# A Phenylalanine Loop and an Aromatic Pocket: Binding a CENP-V/GFA Domain

A phenylalanine, set just after a pair of glycines in a flexible-looking loop, was the landmark of this site. It belonged to a CENP-V/GFA domain-containing protein from Sordariales, and the partner was a three-helix minibinder of 75 residues. Every structure and binding outcome described here was computed, and none was measured.

Target sequence, possibly one domain of the protein: MTPTLSCHCGRVTLTLPSLPPYINECHCTVCYKYGVLWGYFPRRDVDIKMSDGATLQKYVRTDEGSDGDISFNRCSHCGCIVCWFGETVPKGGFDGPEKMGVNCRMAAEGTLDGVELRVSRQPPKRS

Starting binder: QSLRQRLQQQRQQLEQLKQQFLQMLYDRYEDPEEAEHAAELAHIVIGLFTPEEREAFRQIRQLARQIDPNEDELA

Structure prediction before any mutation:
């Protein structure tokens, strides 16, 4: 059985090819305010289904040097943040245009038991 | 200077920019694995970088965008 993520209303579902090897709790200002937990997969490996007229609405990040490379995507009905996509990421960059993040907060409780949690935050001050 | 030669020069430049960026992160992050993780996820964690690190990453993205059409032309 492959892992499934769902927004609260159930209209947007993502089917993953596997459990992610880790979950990233990102503490940049947008991600911290969303409260997201990212799992990363090639975009082609994630099956996204929308029902009952729901769509993905995007917030394209342009602050703090982002330049519109990434969109954060939410269910148009209930507002849950379900994933991010690369919008203008070049092939020769670190991540490449084929990667996406899935919000593992959308998993049923217990689905990610045992998956390593990593935290991305500013390093502590040295002194 | 052929297209292949130009691409080789651009790829070498890109690798040098990536190493410079990674060194900036090593200088600031106590744990080198955290620095490498941040570099791999630079597009999503960019808000955690200093202005200098953001500029270095911007230069990487700009050069990578120049390389993409040249790679497509050879395909």
């Amino acid at each position: 059985m492959t892992p499934t993520l769902s927004c609260h209303c159930g209209r947007v579902t993502l089917t993953l090819p596997s459990l992610p090897p880790y979950i990233n709790e990102c503490h940049c200002t947008v991600c911290y305010k969303y409260g997201v937990l990212w799992g990363y997969f090639p975009r082609r490996d994630v099956d996204i289904k929308m029902s009952d007229g729901a769509t993905l609405q995007k917030y394209v990040r342009t602050d703090e040097g982002s330049d519109g490379d990434i969109s954060f995507n939410r269910c148009s009905h209930c507002g849950c943040i379900v994933c991010w996509f690369g919008e203008t990421v070049p092939k020769g960059g670190f991540d490449g245009p084929e990667k996406m993040g899935v919000n593992c907060r959308m998993a049923a409780e217990g689905t990610l038991d045992g998956v390593e949690l990593r935290v991305s935050r500013q390093p502590p001050k040295r002194s | 200077q052929s297209l292949r030669q130009r691409l080789q020069q651009q790829r070498q430049q890109l690798e040098q920019l990536k190493q410079q960026f990674l060194q900036m992160l090593y200088d600031r992050y106590e744990d080198p694995e955290e620095a490498e993780h941040a570099a791999e996820l630079a597009h999503i964690v960019i808000g955690l970088f200093t202005p200098e690190e953001r500029e270095a990453f911007r230069q990487i993205r700009q050069l990578a965008r120049q390389i993409d059409p040249n790679e497509d032309e050879l395909a």

In the starting model, binder helices 1 and 3 met at that phenylalanine, target F94. Helix 2 placed I44 in a pocket formed by target C31, W38, F72 and W84, while helix 3 faced the acidic pair of target D67 and D69. All mutations were in the binder, and each design was compared with the baseline, the best design up to that point.

## The acidic loop and the face of helix 2

With A39V/G47R/F57L/R61W, predicted binding weakened greatly. Binder R61 had formed salt bridges with target D67 and D69 and hydrogen bonds to the backbone of target G65 and S66. Binder F57 had rested on target F94, while A39 and G47 only grazed the target. Tryptophan could not supply arginine's charge, a plausible cost, but the variant had no reliable pose and no single mutation could be blamed.

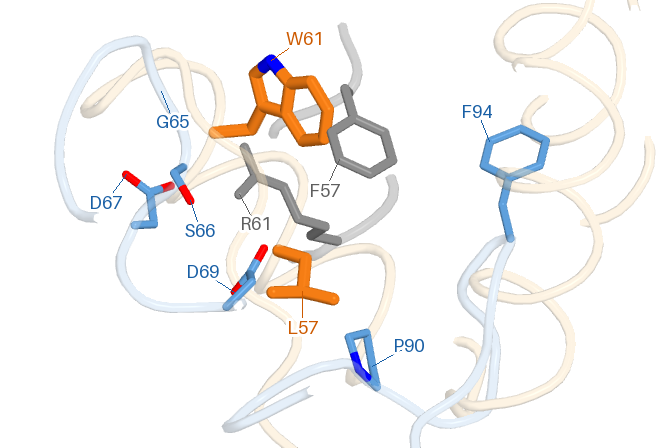
R61W and F57L, laid onto the baseline pose near target D67, D69 and F94, with old side chains gray, new ones orange and target residues blue. These views use one predicted model apiece and draw its polar contacts as dashes; the description keeps to bonds found in a majority of the models.

On this prediction, L41K would make binding much weaker. The leucine had lain against target Y40. The lysine could not be placed with confidence, but target K99 was nearby, so repulsion between positive charges was a reasonable inference.

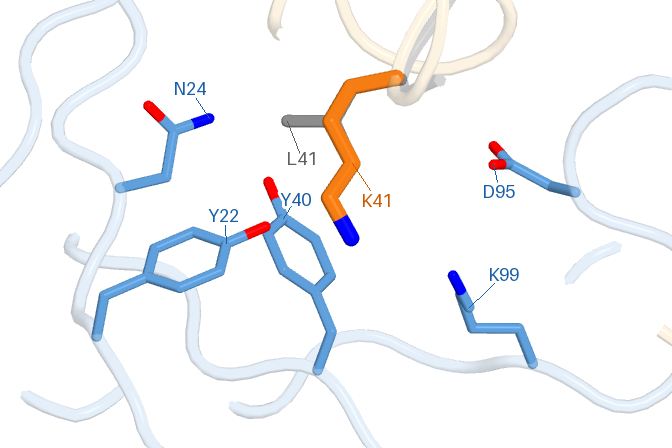
L41K, superimposed on the baseline pose, with target Y22, Y40 and K99.

When D27R/I46H was modeled, the complex was destabilized. Binder D27 had hydrogen bonded through its backbone to target R126, and I46 had covered target G65 and S66. An arginine near another arginine, or a polar ring in place of a hydrocarbon, might have been unfavorable, but the uncertain pose left this open.

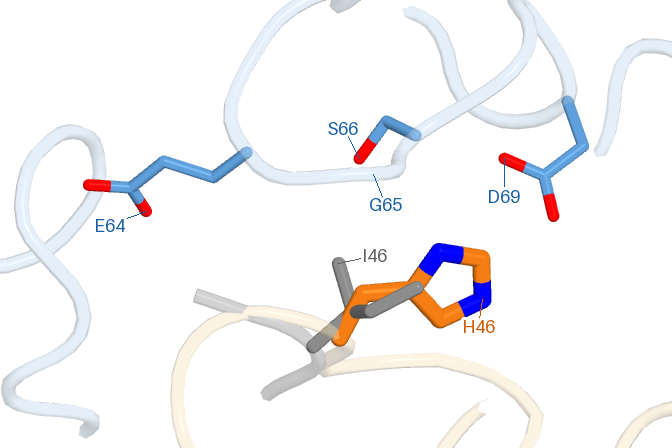
I46H beside target E64, G65, S66 and D69.

## The aromatic pocket

Set against the baseline, R28L/I44L was predicted to bind far more weakly. Binder R28 had leaned on target P123, and I44 had occupied the pocket. Leucine is as hydrophobic as isoleucine but branches differently, so shape may have mattered. With no trustworthy pose, the loss of R28 was an equally possible cause.

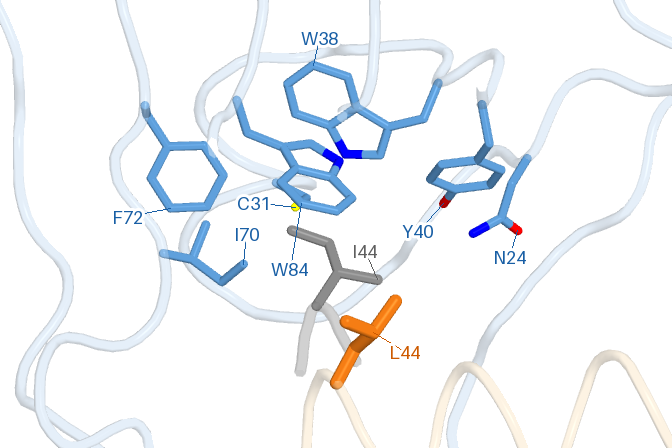
I44L, overlaid on the baseline pose, among target C31, W38, F72 and W84.

The I44F/L48Y variant's predicted engagement with the target faded. Aromatic rings replaced both the pocket isoleucine and binder L48, which had nestled against target C28, S120 and R121. Crowding at either site was conceivable, though no dependable pose emerged to show it.

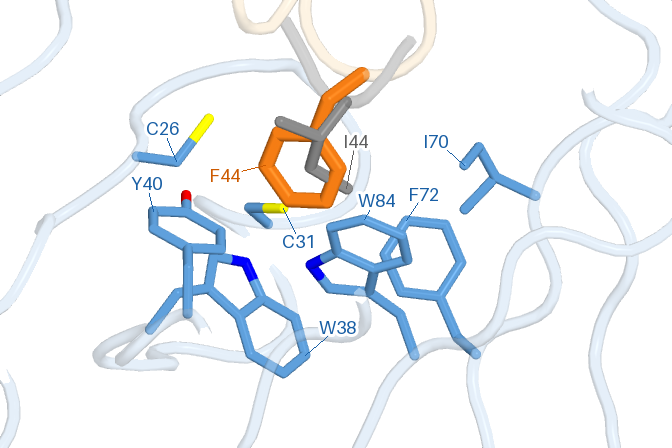
I44F with target W38, Y40, F72 and W84.

## The glycine-rich loop and the central strands

With L14F/D27E, modeled binding weakened. Binder L14 had touched target G92, and D27 had reached target R126 through its backbone, a bond glutamate could also make in principle. The variant's placement was uncertain, and the old contacts did not explain the decline.

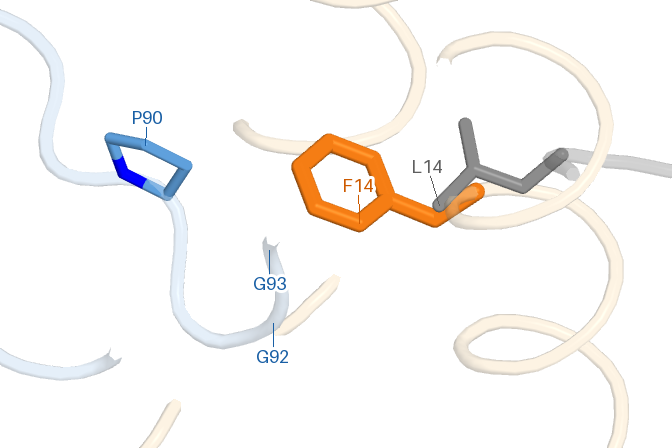
L14F next to target P90, G92 and G93.

F21L/G47L, by prediction, would make binding much weaker. Binder F21 had stacked against target F94, and G47 lay in the loop after helix 2, just brushing target C28 and E64. Removing the ring may have cost packing, and replacing glycine may have strained or crowded the turn. The model settled on no pose that could distinguish these explanations.

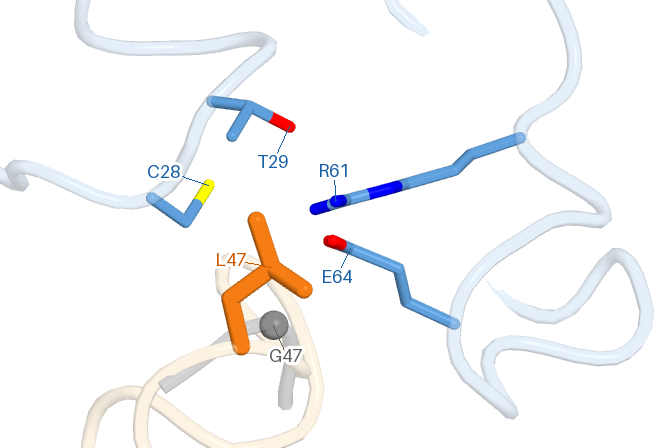
G47L, placed on the baseline pose, near target C28, T29, R61 and E64.

When H37R/L41F/I46D/G47R was modeled, the complex was strongly destabilized. Binder H37 had hydrogen bonded to target Y22 and touched target R118, so an arginine there risked repulsion. The other mutations disturbed the contacts with target Y40, G65 and S66 and again replaced the loop glycine. Without a credible pose, their effects could not be separated.

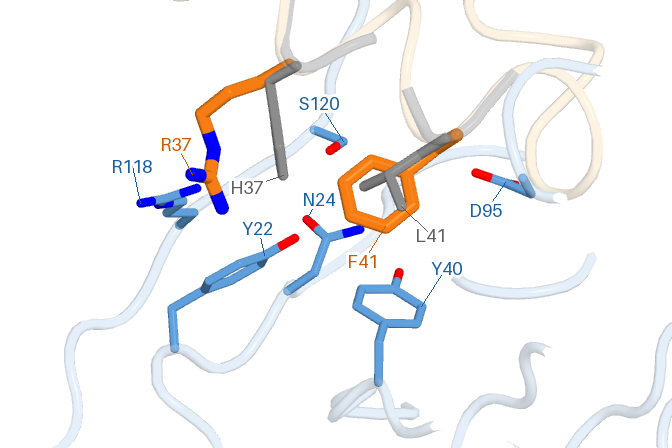
H37R and L41F, laid onto the baseline pose, with target Y22, Y40 and R118.

## The rim and the target's tail

For H43A, the comparison with the baseline gave far weaker predicted binding. The histidine had fitted against target D69, I70 and V89. No secure pose was found, but alanine presumably offered neither the ring's packing nor a polar group for this partly acidic surface.

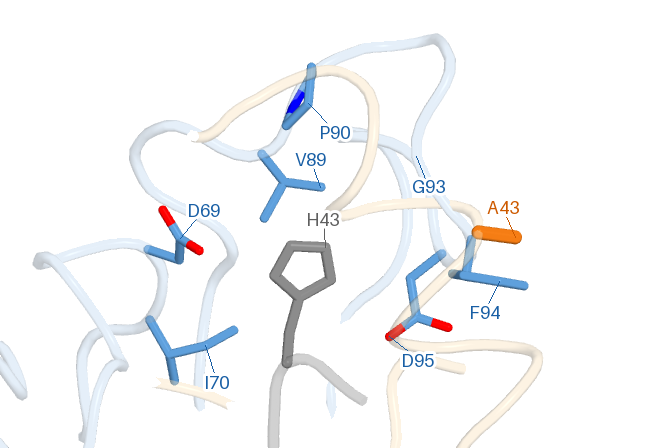
H43A, superimposed on the baseline pose, with target D69, I70, V89 and D95.

The Y29Q variant's engagement was expected to fade sharply. Binder Y29 had lain on target P123 and made a backbone hydrogen bond to target R126. Aromatic rings pack well on proline, and glutamine may have been a poor substitute, although the variant could not be positioned reliably.

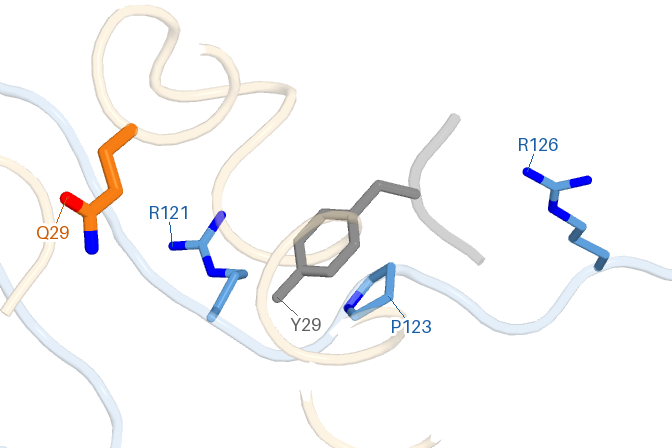
Y29Q, overlaid on the baseline pose, near target R121, P123 and R126.

## The polar patch beside the pocket

With L41N, predicted binding improved. Asparagine kept leucine's contact with target Y40 and added hydrogen bonds to target Y22 and K99. Elsewhere, binder H37 gained a hydrogen bond to target S120, the backbone of binder E40 bonded to target K99, and binder A39 met target F94 as F57 left it. A short amide evidently suited polar neighbors that leucine could not satisfy and lysine might repel. This design became the baseline.

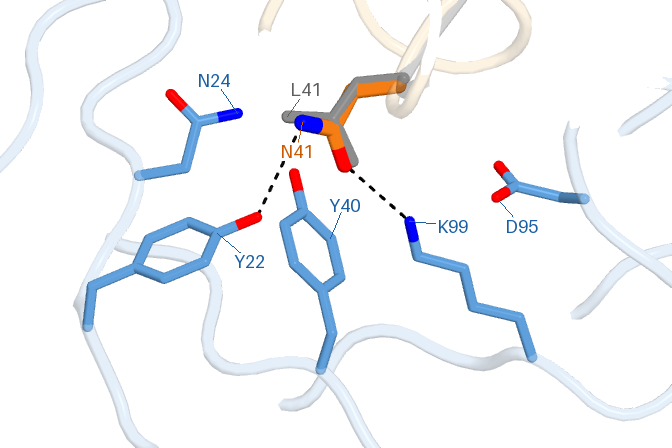
L41N among target Y22, N24, Y40 and K99.

On this prediction, N41D/R61K would leave binding about the same. The aspartate formed a salt bridge with target K99 and hydrogen bonded to target N24 instead of Y22. The lysine kept the salt bridges to target D67 and D69 but lost the bond to the backbone of target G65. Both mutations may have been tolerated, or their effects may have canceled. The baseline was retained.

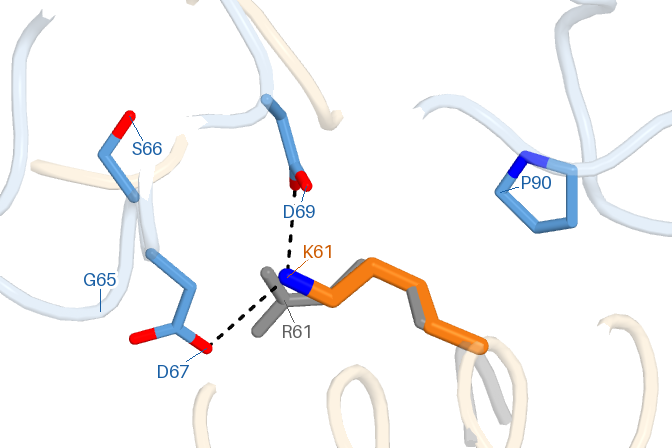
R61K facing target G65, D67 and D69.

When V45W was modeled, the complex was destabilized. Valine had sat against target C26, whereas tryptophan lay on target S120, and binder H37 lost its hydrogen bond to that serine. The rigid indole was probably too bulky for the space valine had occupied.

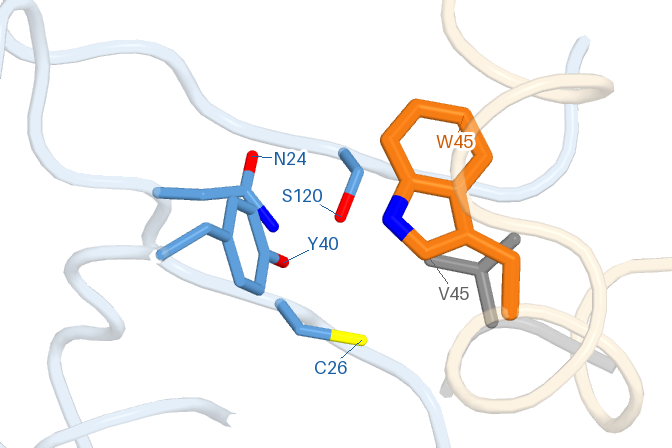
V45W with target N24, C26, Y40 and S120.

Relative to the baseline, I44Q/V45M was computed to bind more strongly. Glutamine gave up isoleucine's contacts with target C31 and F72, stayed against target W38 and W84, reached target I70 and hydrogen bonded to target Y40. Methionine left target C26 and made only glancing contacts, while binder L48 picked up that cysteine. The pocket thus appeared to accommodate a polar tip with a partner to bond to, though neither mutation was tested alone. Both were carried forward.

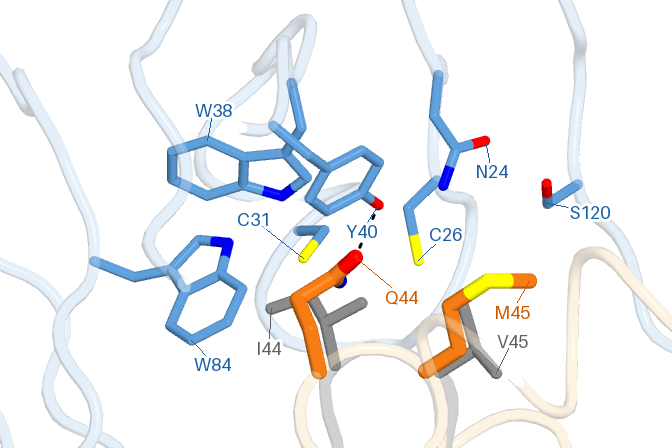
I44Q and V45M among target C26, W38, Y40 and W84.

## The end of helix 2 and the charges of helix 3

The H43S/I46V/L48I/P69A variant's predicted engagement intensified. Serine shed histidine's packing but kept its side-chain and backbone hydrogen bonds to target D95. Given the alanine result, hydrogen bonding may have mattered more than size at position 43. Valine still covered target G65 and S66, isoleucine exchanged target C26 for Q122, and binder position 69 made no steady contact before or after.

The backbones of binder A42 and G47 also gained bonds to target D95 and Q122, respectively, although binder H37 and E40 each lost a hydrogen bond. Smaller side chains perhaps let the main chain settle closer. The credit belonged to the group, which formed the new baseline.

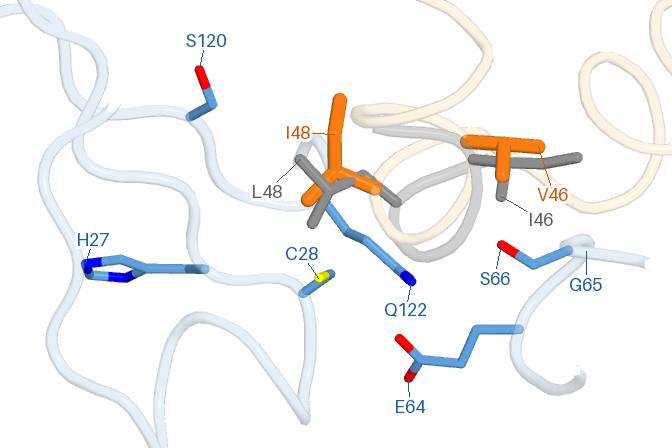
L48I and I46V near target C28, G65, S66, S120 and Q122.

With E30K/Q44P, predicted binding weakened greatly. Binder position 30 had no lasting target contact in either form. Proline retained only target W84 among glutamine's pocket partners and lost the hydrogen bond to target Y40. It also tends to distort helices, making it the likelier cause.

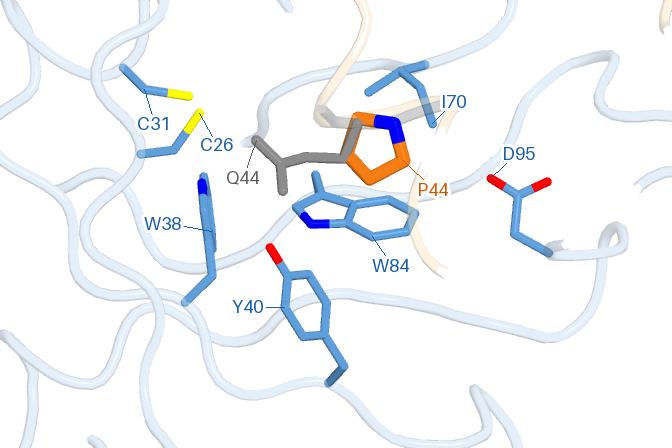
Q44P with target W38, Y40, I70 and W84.

According to the model, R61D/R65H would make binding much weaker. Aspartate replaced the salt bridges of binder R61 with a negative charge close to target D69. Histidine kept the contacts of binder R65 with target P90 and the backbone of target T88, but lost its salt bridge to target D67. The acidic loop was left without these positive partners, which plausibly explained the result.

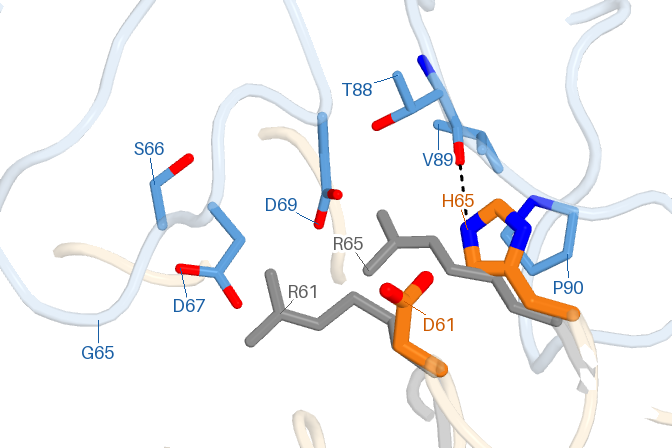
R65H and R61D opposite target D67, D69, T88 and P90.

## The whole interface

The best design carried L41N/H43S/I44Q/V45M/I46V/L48I/P69A. It had a confidently modeled interface and was predicted to bind far better than the starting binder.

Final binder: QSLRQRLQQQRQQLEQLKQQFLQMLYDRYEDPEEAEHAAENASQMVGIFTPEEREAFRQIRQLARQIDANEDELA

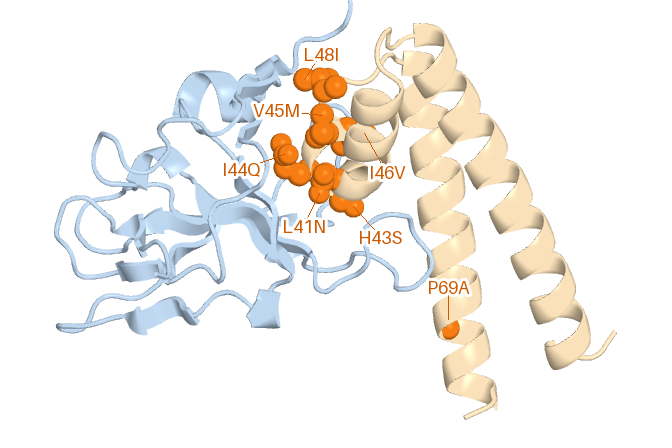
The final complex, with the target pale blue, the binder pale orange and the side chains that differ from the start as orange spheres.

The predictions favored a polar face on binder helix 2. Position 41, the only one improved by a lone mutation, suited a short hydrogen-bonding side chain for target Y22 and K99. The best design paired serine at 43 with target D95, and glutamine at 44 with target Y40 and the pocket tryptophans. It followed these with moderate aliphatic side chains at 45, 46 and 48, keeping glycine at 47.

Around this center, the models favored positive charge toward target D67 and D69, supplied by binder R61 and R65, and hydrophobic cover for target F94 from binder F21, L22 and A39. Lysine at 41, alanine at 43, tryptophan at 45 and glutamine at 29 were each disfavored alone. On the less direct evidence of combined mutations, the predictions also argued against proline or phenylalanine at 44, large side chains at 47 and loss of the positive charge at 61.